User: An arginine on a target loop faces a nanobody's CDR3 at this site. The target is an HTH araC/xylS-type domain-containing protein from Alphaproteobacteria, possibly just one domain of it.

Target sequence: MVAYNFQAQFAPDVESGRKRQTIRRDGKRRHARPGEAVQLYTGMRTKGCRQLGTGICTTSTYCAIREDGITLGNHPKVNIAEFARADGFRDFDHMKQWFRETHGLPFTGRLIAWEPQSS

Starting nanobody: QVQLQESGGGLVQAGGSLRLSCAASGSISDFLVVGWYRQAPGKEREFVAGINSFGYTRYADSVKGRFTISRDNDTVYLQMNSLKPEDTAVYYCAALSTFFSFREEDMSYWGQGTQVTVSS

Modelled complex:
Amino acid sequence: MVAYNFQAQFAPDVESGRKRQTIRRDGKRRHARPGEAVQLYTGMRTKGCRQLGTGICTTSTYCAIREDGITLGNHPKVNIAEFARADGFRDFDHMKQWFRETHGLPFTGRLIAWEPQSS
Amino acid sequence: QVQLQESGGGLVQAGGSLRLSCAASGSISDFLVVGWYRQAPGKEREFVAGINSFGYTRYADSVKGRFTISRDNDTVYLQMNSLKPEDTAVYYCAALSTFFSFREEDMSYWGQGTQVTVSS
């Protein structure tokens, strides 16, 4: 079971089930593997902590965000506009700007996707 | 316009095997998820098996150990072994290109279905 925290701007989309994926850098905590439960929060480690939902991980794979596009494991084609919207952005320019400002580009990490469960 | 086409259905005796195929008019590799669903007469359509573009598979409990979903570049397959009369249904291929889900209500594209009949 792995927990993921979301900034307030993404929380409504996560809670509604419109956002079912996140892109994270590798860190001390391991990422969810396919079949593993995920728990979704906003405000983790604060008094404003709230659970947004739960899910079952369906994908955990390499992901890179570049100025010129997106790499997603060995998937041959990525519809970058649809991918950006699935991740909670208006379009790829919005996603690219957010990643540039927050982490720098190119960004490399892991896509974690889940199937929502009824809370 | 993407169209999905199932094939490989038919009549088989209980204990037998069938292999269903799902092909797209474009490329099956353009989809993040492909799944099989079935509908028996008088029942609601139910999930059977799914595969995502990275090889993660999921099965309904009723078919685990008997059915295997797989894919190559052009086609998704459902190998159905140890068939039982209760497996009799129309089998539908469905696909999703926008995010990773096996939920029926999230599927964007559907085939016309192929009949599988298992006689005792």

Numbering is sequential along each chain. How do the two meet?

Reply: The structures here are models, so every effect on binding is a prediction, not a measurement. That arginine, target R20, pairs with binder D106. Binder F54, Y56 and F100 lie against the target's strands around T58 and T59, while binder R58 forms a salt bridge with target E115. Each step is compared with the parent, the best design so far.

User: What happens with L to D at position 96? This CDR3 leucine has no steady contact with the target.

Reply: The design comes out far ahead in the prediction and becomes the parent. D96 makes no steady contact either, and binder T98 stops packing against target E82, so the contacts don't explain the gain. An effect on the shape of CDR3 is one possibility.

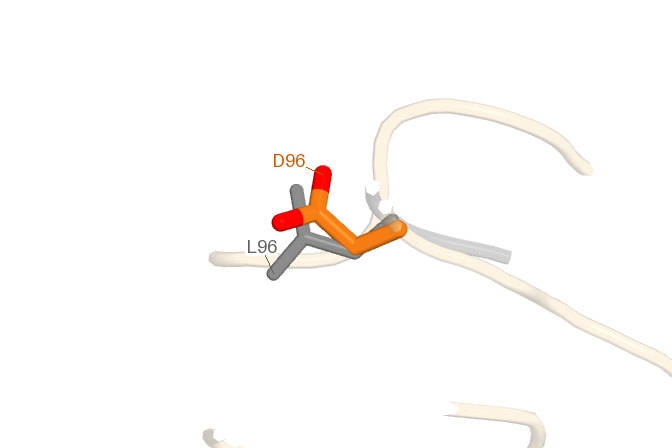
L to D at position 96, with the old side chain gray and the new one orange; target residues, blue in these close-ups, are too distant to appear. In every panel, a dashed line is a polar contact in that particular model; a bond that most other predictions lack is treated as absent in the text.

User: And E to R at position 105, another CDR3 residue that stays clear of the target?

Reply: It ranks about level with the parent, which stays. R105 finds no partner, probably explaining why reversing the charge matters so little.

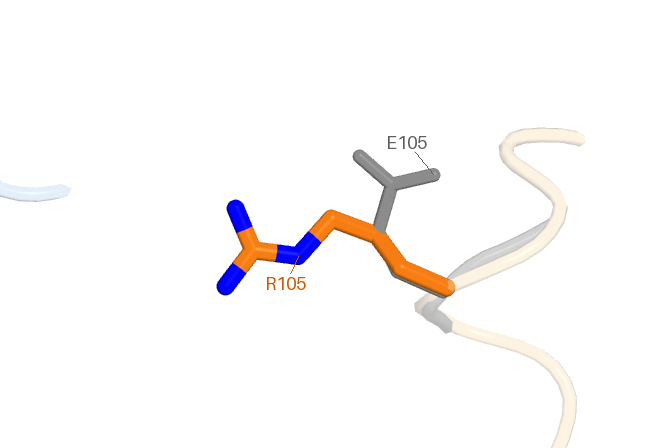
E to R at position 105, with no target residue close enough to draw.

User: Suppose E to R at position 104 accompanies E to R at position 105. Neither glutamate holds on to the target.

Reply: The pair is predicted to be tolerated, without a gain, and is not kept. Neither arginine engages the target, suggesting that the site is fairly indifferent to charge on this stretch.

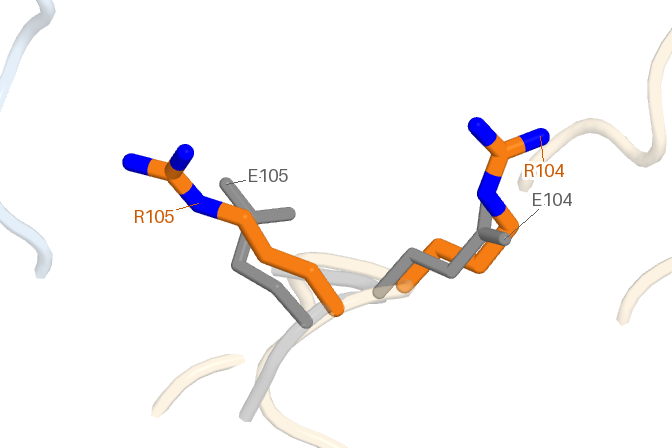
E to R at positions 104 and 105, with no target residue nearby.

User: What about E to R at position 104 alone, replacing just that uninvolved glutamate?

Reply: Predicted binding is essentially unchanged, and so the parent remains. R104 again has no lasting contact. The single substitutions thus agree with the double, with no sign of opposing effects cancelling out.

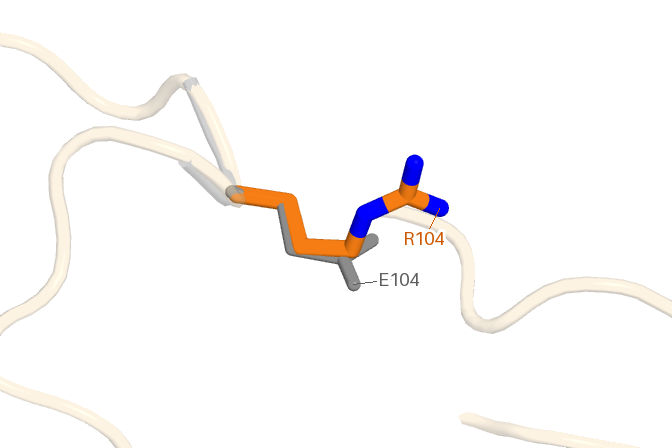
E to R at position 104, with no target residue within drawing range.

User: In CDR1, D30 only grazes target H75 and P76. How does D to E at position 30 fare?

Reply: It comes out even in the prediction and is left behind. The longer side chain forms a salt bridge with target K77, but an ion pair at the rim may gain little over interacting with water.

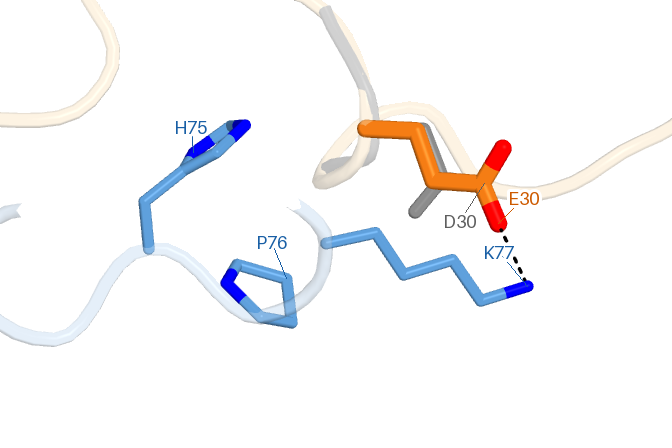
D to E at position 30, beside target H75, P76 and K77.

User: Next is F to Y at position 102 in CDR3, where the phenylalanine just brushes target E115.

Reply: This is expected to be a weaker binder, so F102 stays. Y102 hydrogen-bonds to E115 through its backbone, which needs no tyrosine hydroxyl. Meanwhile binder Y56 loses its packing on target G35 and T58 and bonds to the backbone of target S60. That rearrangement may account for the cost.

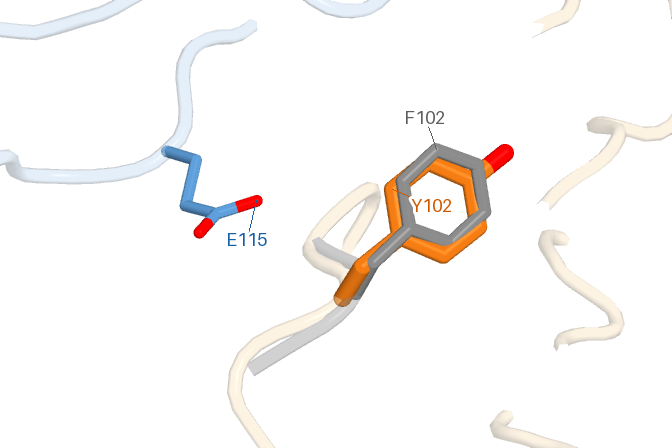
F to Y at position 102, near target E115.

User: What does D to S at position 30 do, given the aspartate's light touch on target H75 and P76?

Reply: Serine is predicted to be tolerated, though it doesn't displace the parent. It merely skims H75. With aspartate, glutamate and serine ranking alike, this position seems not to need a negative charge.

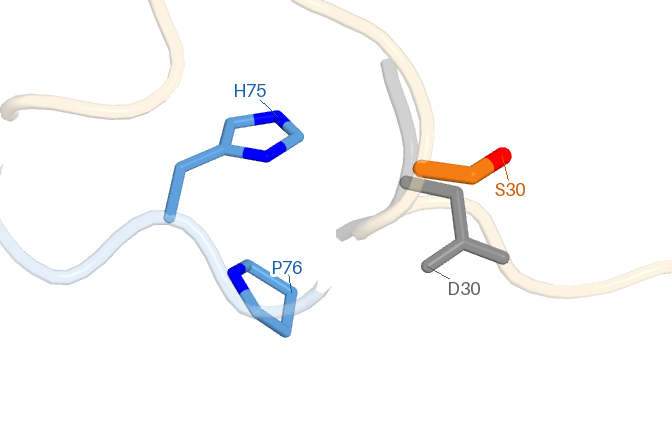
D to S at position 30, with target H75 and P76.

User: In CDR2, N52 starts out hydrogen-bonded to target T59 and the backbone of target T58. What about N to Q at position 52?

Reply: It ranks neither better nor worse, and N52 is retained. Glutamine keeps the bond to the T58 backbone but loses the one to T59, which therefore looks dispensable.

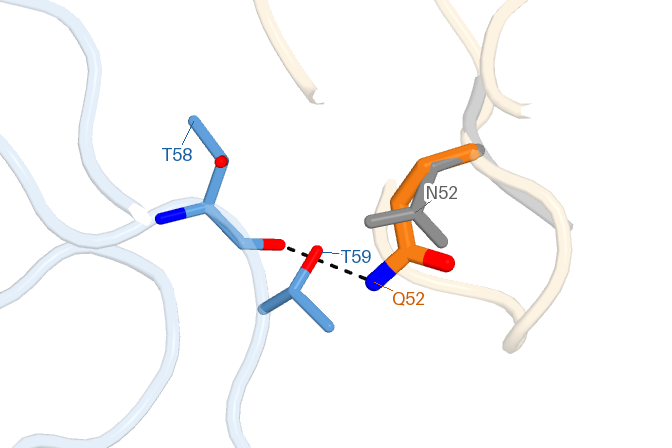
N to Q at position 52, against target T58 and T59.

User: L32 in CDR1 rests on target H75. How does L to I at position 32 compare?

Reply: Isoleucine is predicted to improve binding, and this design becomes the parent. It still rests on H75, and binder D30 gains a salt bridge with target K77. A similar bridge did nothing for E30, so the benefit may instead come from how the branched side chain seats the loop.

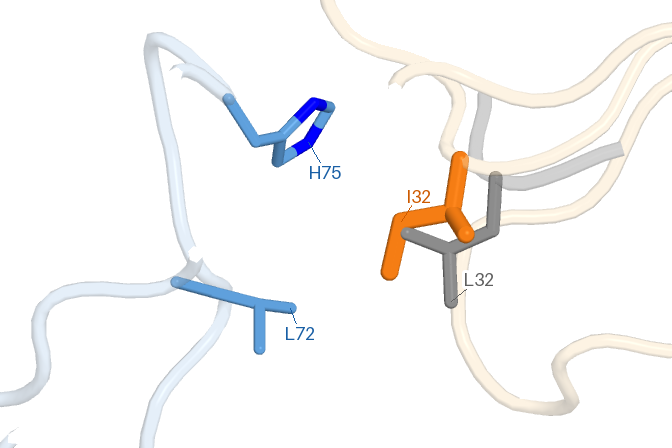
L to I at position 32, with target L72 and H75.

User: Now take F to H at position 99. This CDR3 ring lies against target R20.

Reply: The prediction puts the two designs about level, so F99 stays. Histidine hydrogen-bonds to R20 in place of the packing, and binder T98 trades a hydrogen bond to target E82 for packing. Arginine can both stack with rings and donate hydrogen bonds, so either partner may serve.

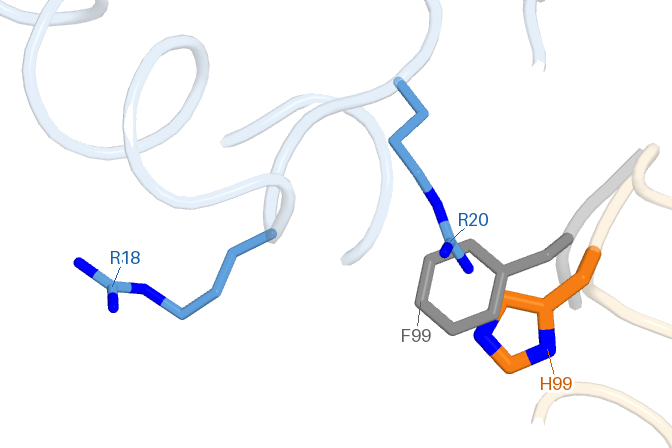
F to H at position 99, near target R18 and R20.

User: F54 in CDR2 nestles among target T59, T61, L72 and H75. What follows from F to Y at position 54?

Reply: It ranks far worse and is dropped. The model cannot place this binder with confidence, so there are no reliable new contacts to read. Possibly the patch has no room or bonding partner for the added hydroxyl.

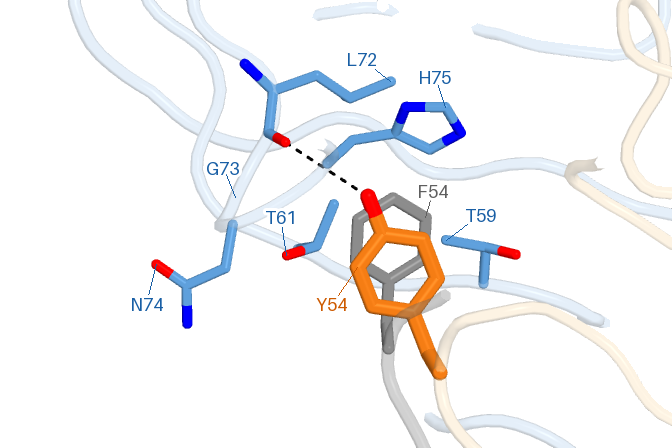
F to Y at position 54, among target T59, T61 and L72 through H75.

User: And F to S at position 54, replacing the same ring on the same patch?

Reply: Serine is predicted to be severely damaging, and F54 stays. A hydrogen bond to target T59 replaces the ring's packing. Binder D30 also stops packing on target K77, and binder F102 loses the backbone bond to target E115 that it has in this parent. Taken with tyrosine, this suggests a spot that needs nonpolar bulk of a particular shape.

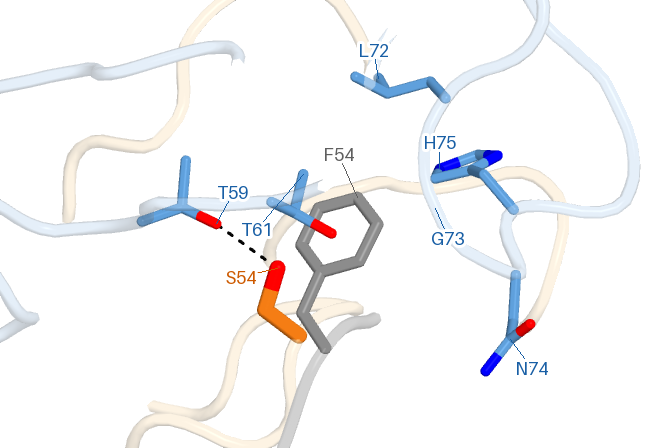
F to S at position 54, facing target T59, T61 and L72 through H75.

User: What about D to Q at position 106, the CDR3 aspartate in a salt bridge with target R20?

Reply: The variant falls far behind in the prediction and is not carried forward. Glutamine still hydrogen-bonds to R20, but binder S101 no longer packs on target E115. A longer, neutral amide apparently cannot replace the charge pairing.

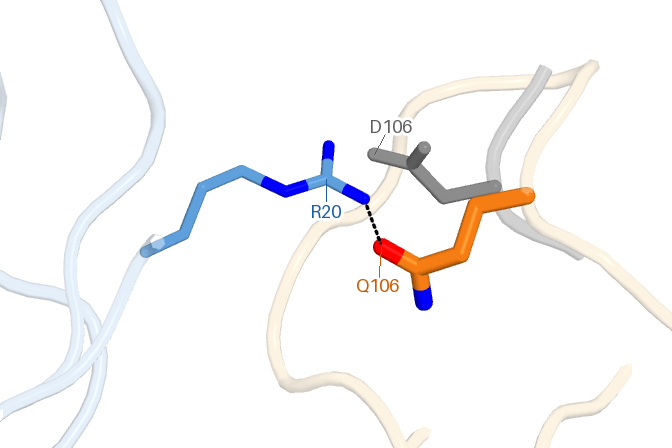
D to Q at position 106, opposite target R20.

User: In this parent, the backbone of F102 bonds to target E115. How does F to K at position 102 do?

Reply: It is expected to be a much weaker binder, so the parent stands. The E115 bond disappears and lysine just reaches target R20. Binder S97 gains a hydrogen bond to target E82 as T98 loses one, F100 loses its backbone bond to target T58, and D30 stops packing on target K77. Since tyrosine also ranks worse, phenylalanine may help hold CDR3 in shape.

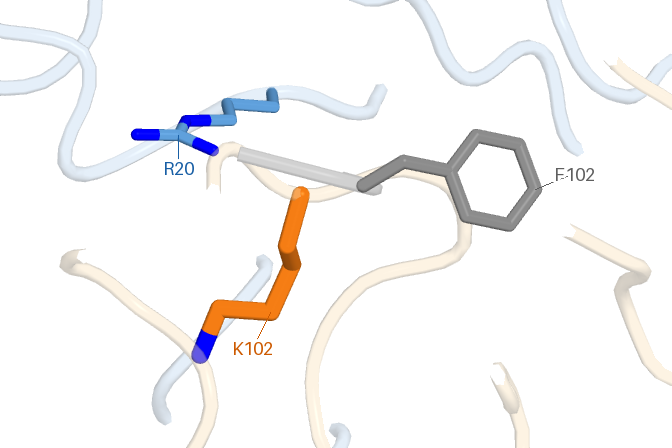
F to K at position 102 near target R20, with the old binder laid onto the new pose.

User: Consider N to T at position 52 with T to V at position 98. N52 hydrogen-bonds to the target's T58 backbone, and T98 to target E82.

Reply: Together they are predicted to be tolerated, but are not adopted. Both bonds vanish: T52 only grazes target T58 and T59, and V98 target Q21, E82 and A86. Binder D30 lets go of target K77, and I32 stops packing on target H75. These contacts may be individually modest, although the two substitutions could offset each other.

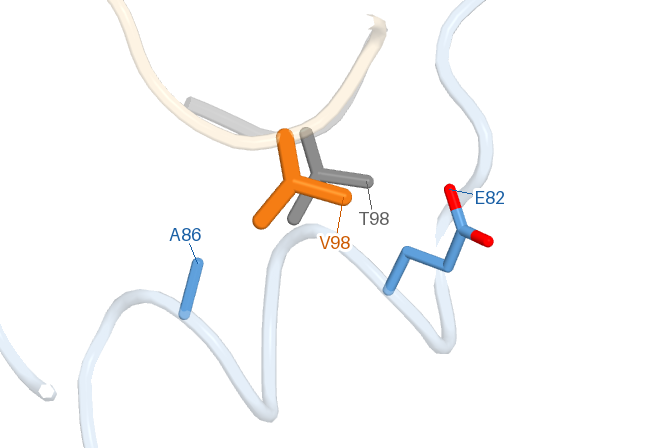
T to V at position 98, with target E82 and A86.

User: What about I to Y at position 32 with E to R at position 104? I32 leans on target H75, while E104 has no steady partner.

Reply: The combination is expected to be a stronger binder, and both substitutions enter the parent. Y32 packs against target L72 as well as H75, whereas R104 remains unengaged. The ring's wider coverage is the likelier cause, because R104 alone made no difference, albeit in an earlier parent.

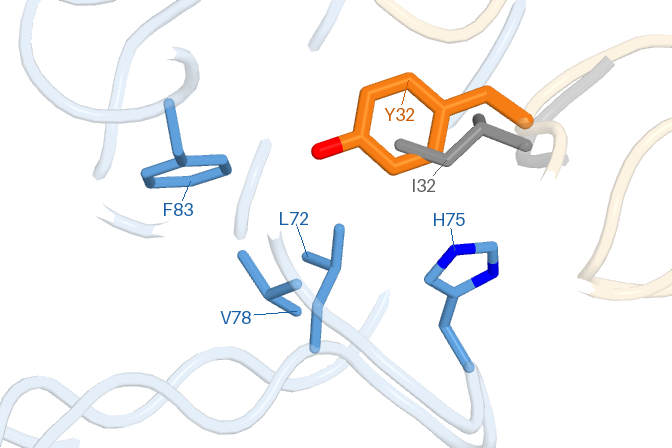
I to Y at position 32, with target L72, H75, V78 and F83.

User: Then comes Y to T at position 32 with S to A at position 53. Y32 covers target L72 and H75, and S53 in CDR2 both touches and hydrogen-bonds to H75.

Reply: This pair is predicted to impair binding greatly and is discarded. T32 hardly reaches H75, A53 keeps the packing without the hydrogen bond, and binder D30 loses its backbone bond to H75. Binder N52 regains its bond to target T59. A looser hold on H75 plausibly explains the drop, but neither substitution can be singled out.

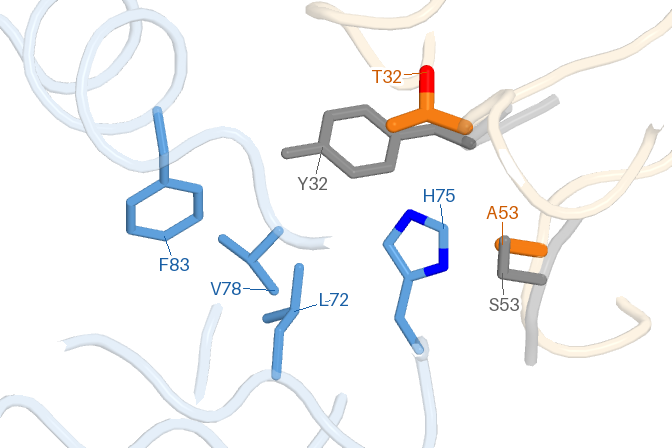
Y to T at position 32 and S to A at position 53, with target L72, H75, V78 and F83.

User: How does S to K at position 101 fare? This CDR3 serine sits against target E115.

Reply: Lysine ranks far worse, and S101 stays. Rather than pairing with E115, it lies against target R20, bringing like charges together, which probably drives the loss. Binder D30 also loses its backbone bond to target H75. Added contacts from binder N52, T98 and F99 to target T59, E82 and A86, respectively, don't compensate.

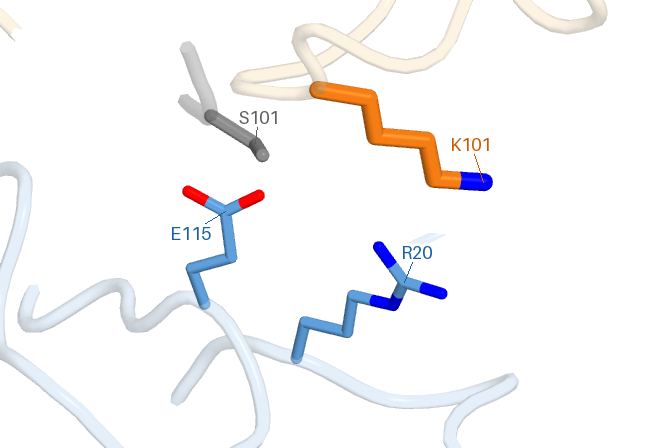
S to K at position 101, with target R20 and E115.

User: Which design is best overall, and what does this target want?

Reply: The best carries L to D at position 96, L to Y at position 32 by way of isoleucine, and E to R at position 104. It ranks far better than the start, with a confidently modelled interface.

Final nanobody: QVQLQESGGGLVQAGGSLRLSCAASGSISDFYVVGWYRQAPGKEREFVAGINSFGYTRYADSVKGRFTISRDNDTVYLQMNSLKPEDTAVYYCAADSTFFSFRREDMSYWGQGTQVTVSS

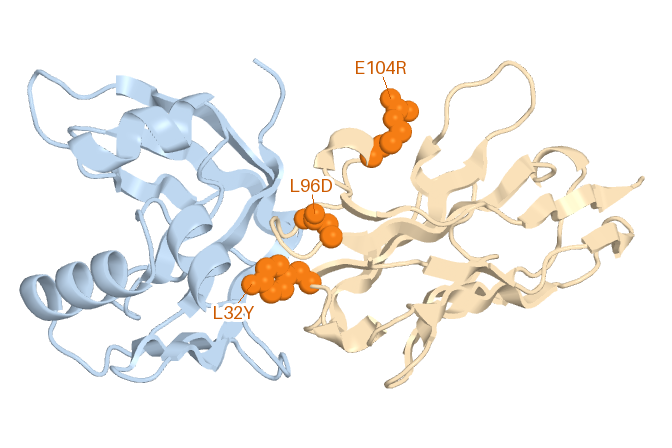
The final complex, with the target pale blue, the binder pale orange and the side chains that differ from the start as orange spheres.

The predictions favor phenylalanine at binder position 54, on target T59, T61, L72 and H75. Beside it, they favor tyrosine at 32 covering L72 and H75, with S53 bonding to H75. At target R20 they favor aspartate at 106, a small neutral residue at 101, and either phenylalanine or histidine at 99. They also favor F102, whose backbone meets target E115, and D96, whose large predicted benefit involves no steady contact.

Binder Y56, R58, F100 and R103 also contribute contacts, but are never varied. Positions 30, 52, 98, 104 and 105 accept the alternatives tried. The predictions argue against tyrosine or serine at 54, tyrosine or lysine at 102, glutamine at 106, lysine at 101 beside target R20, and trimming 32 and 53 together.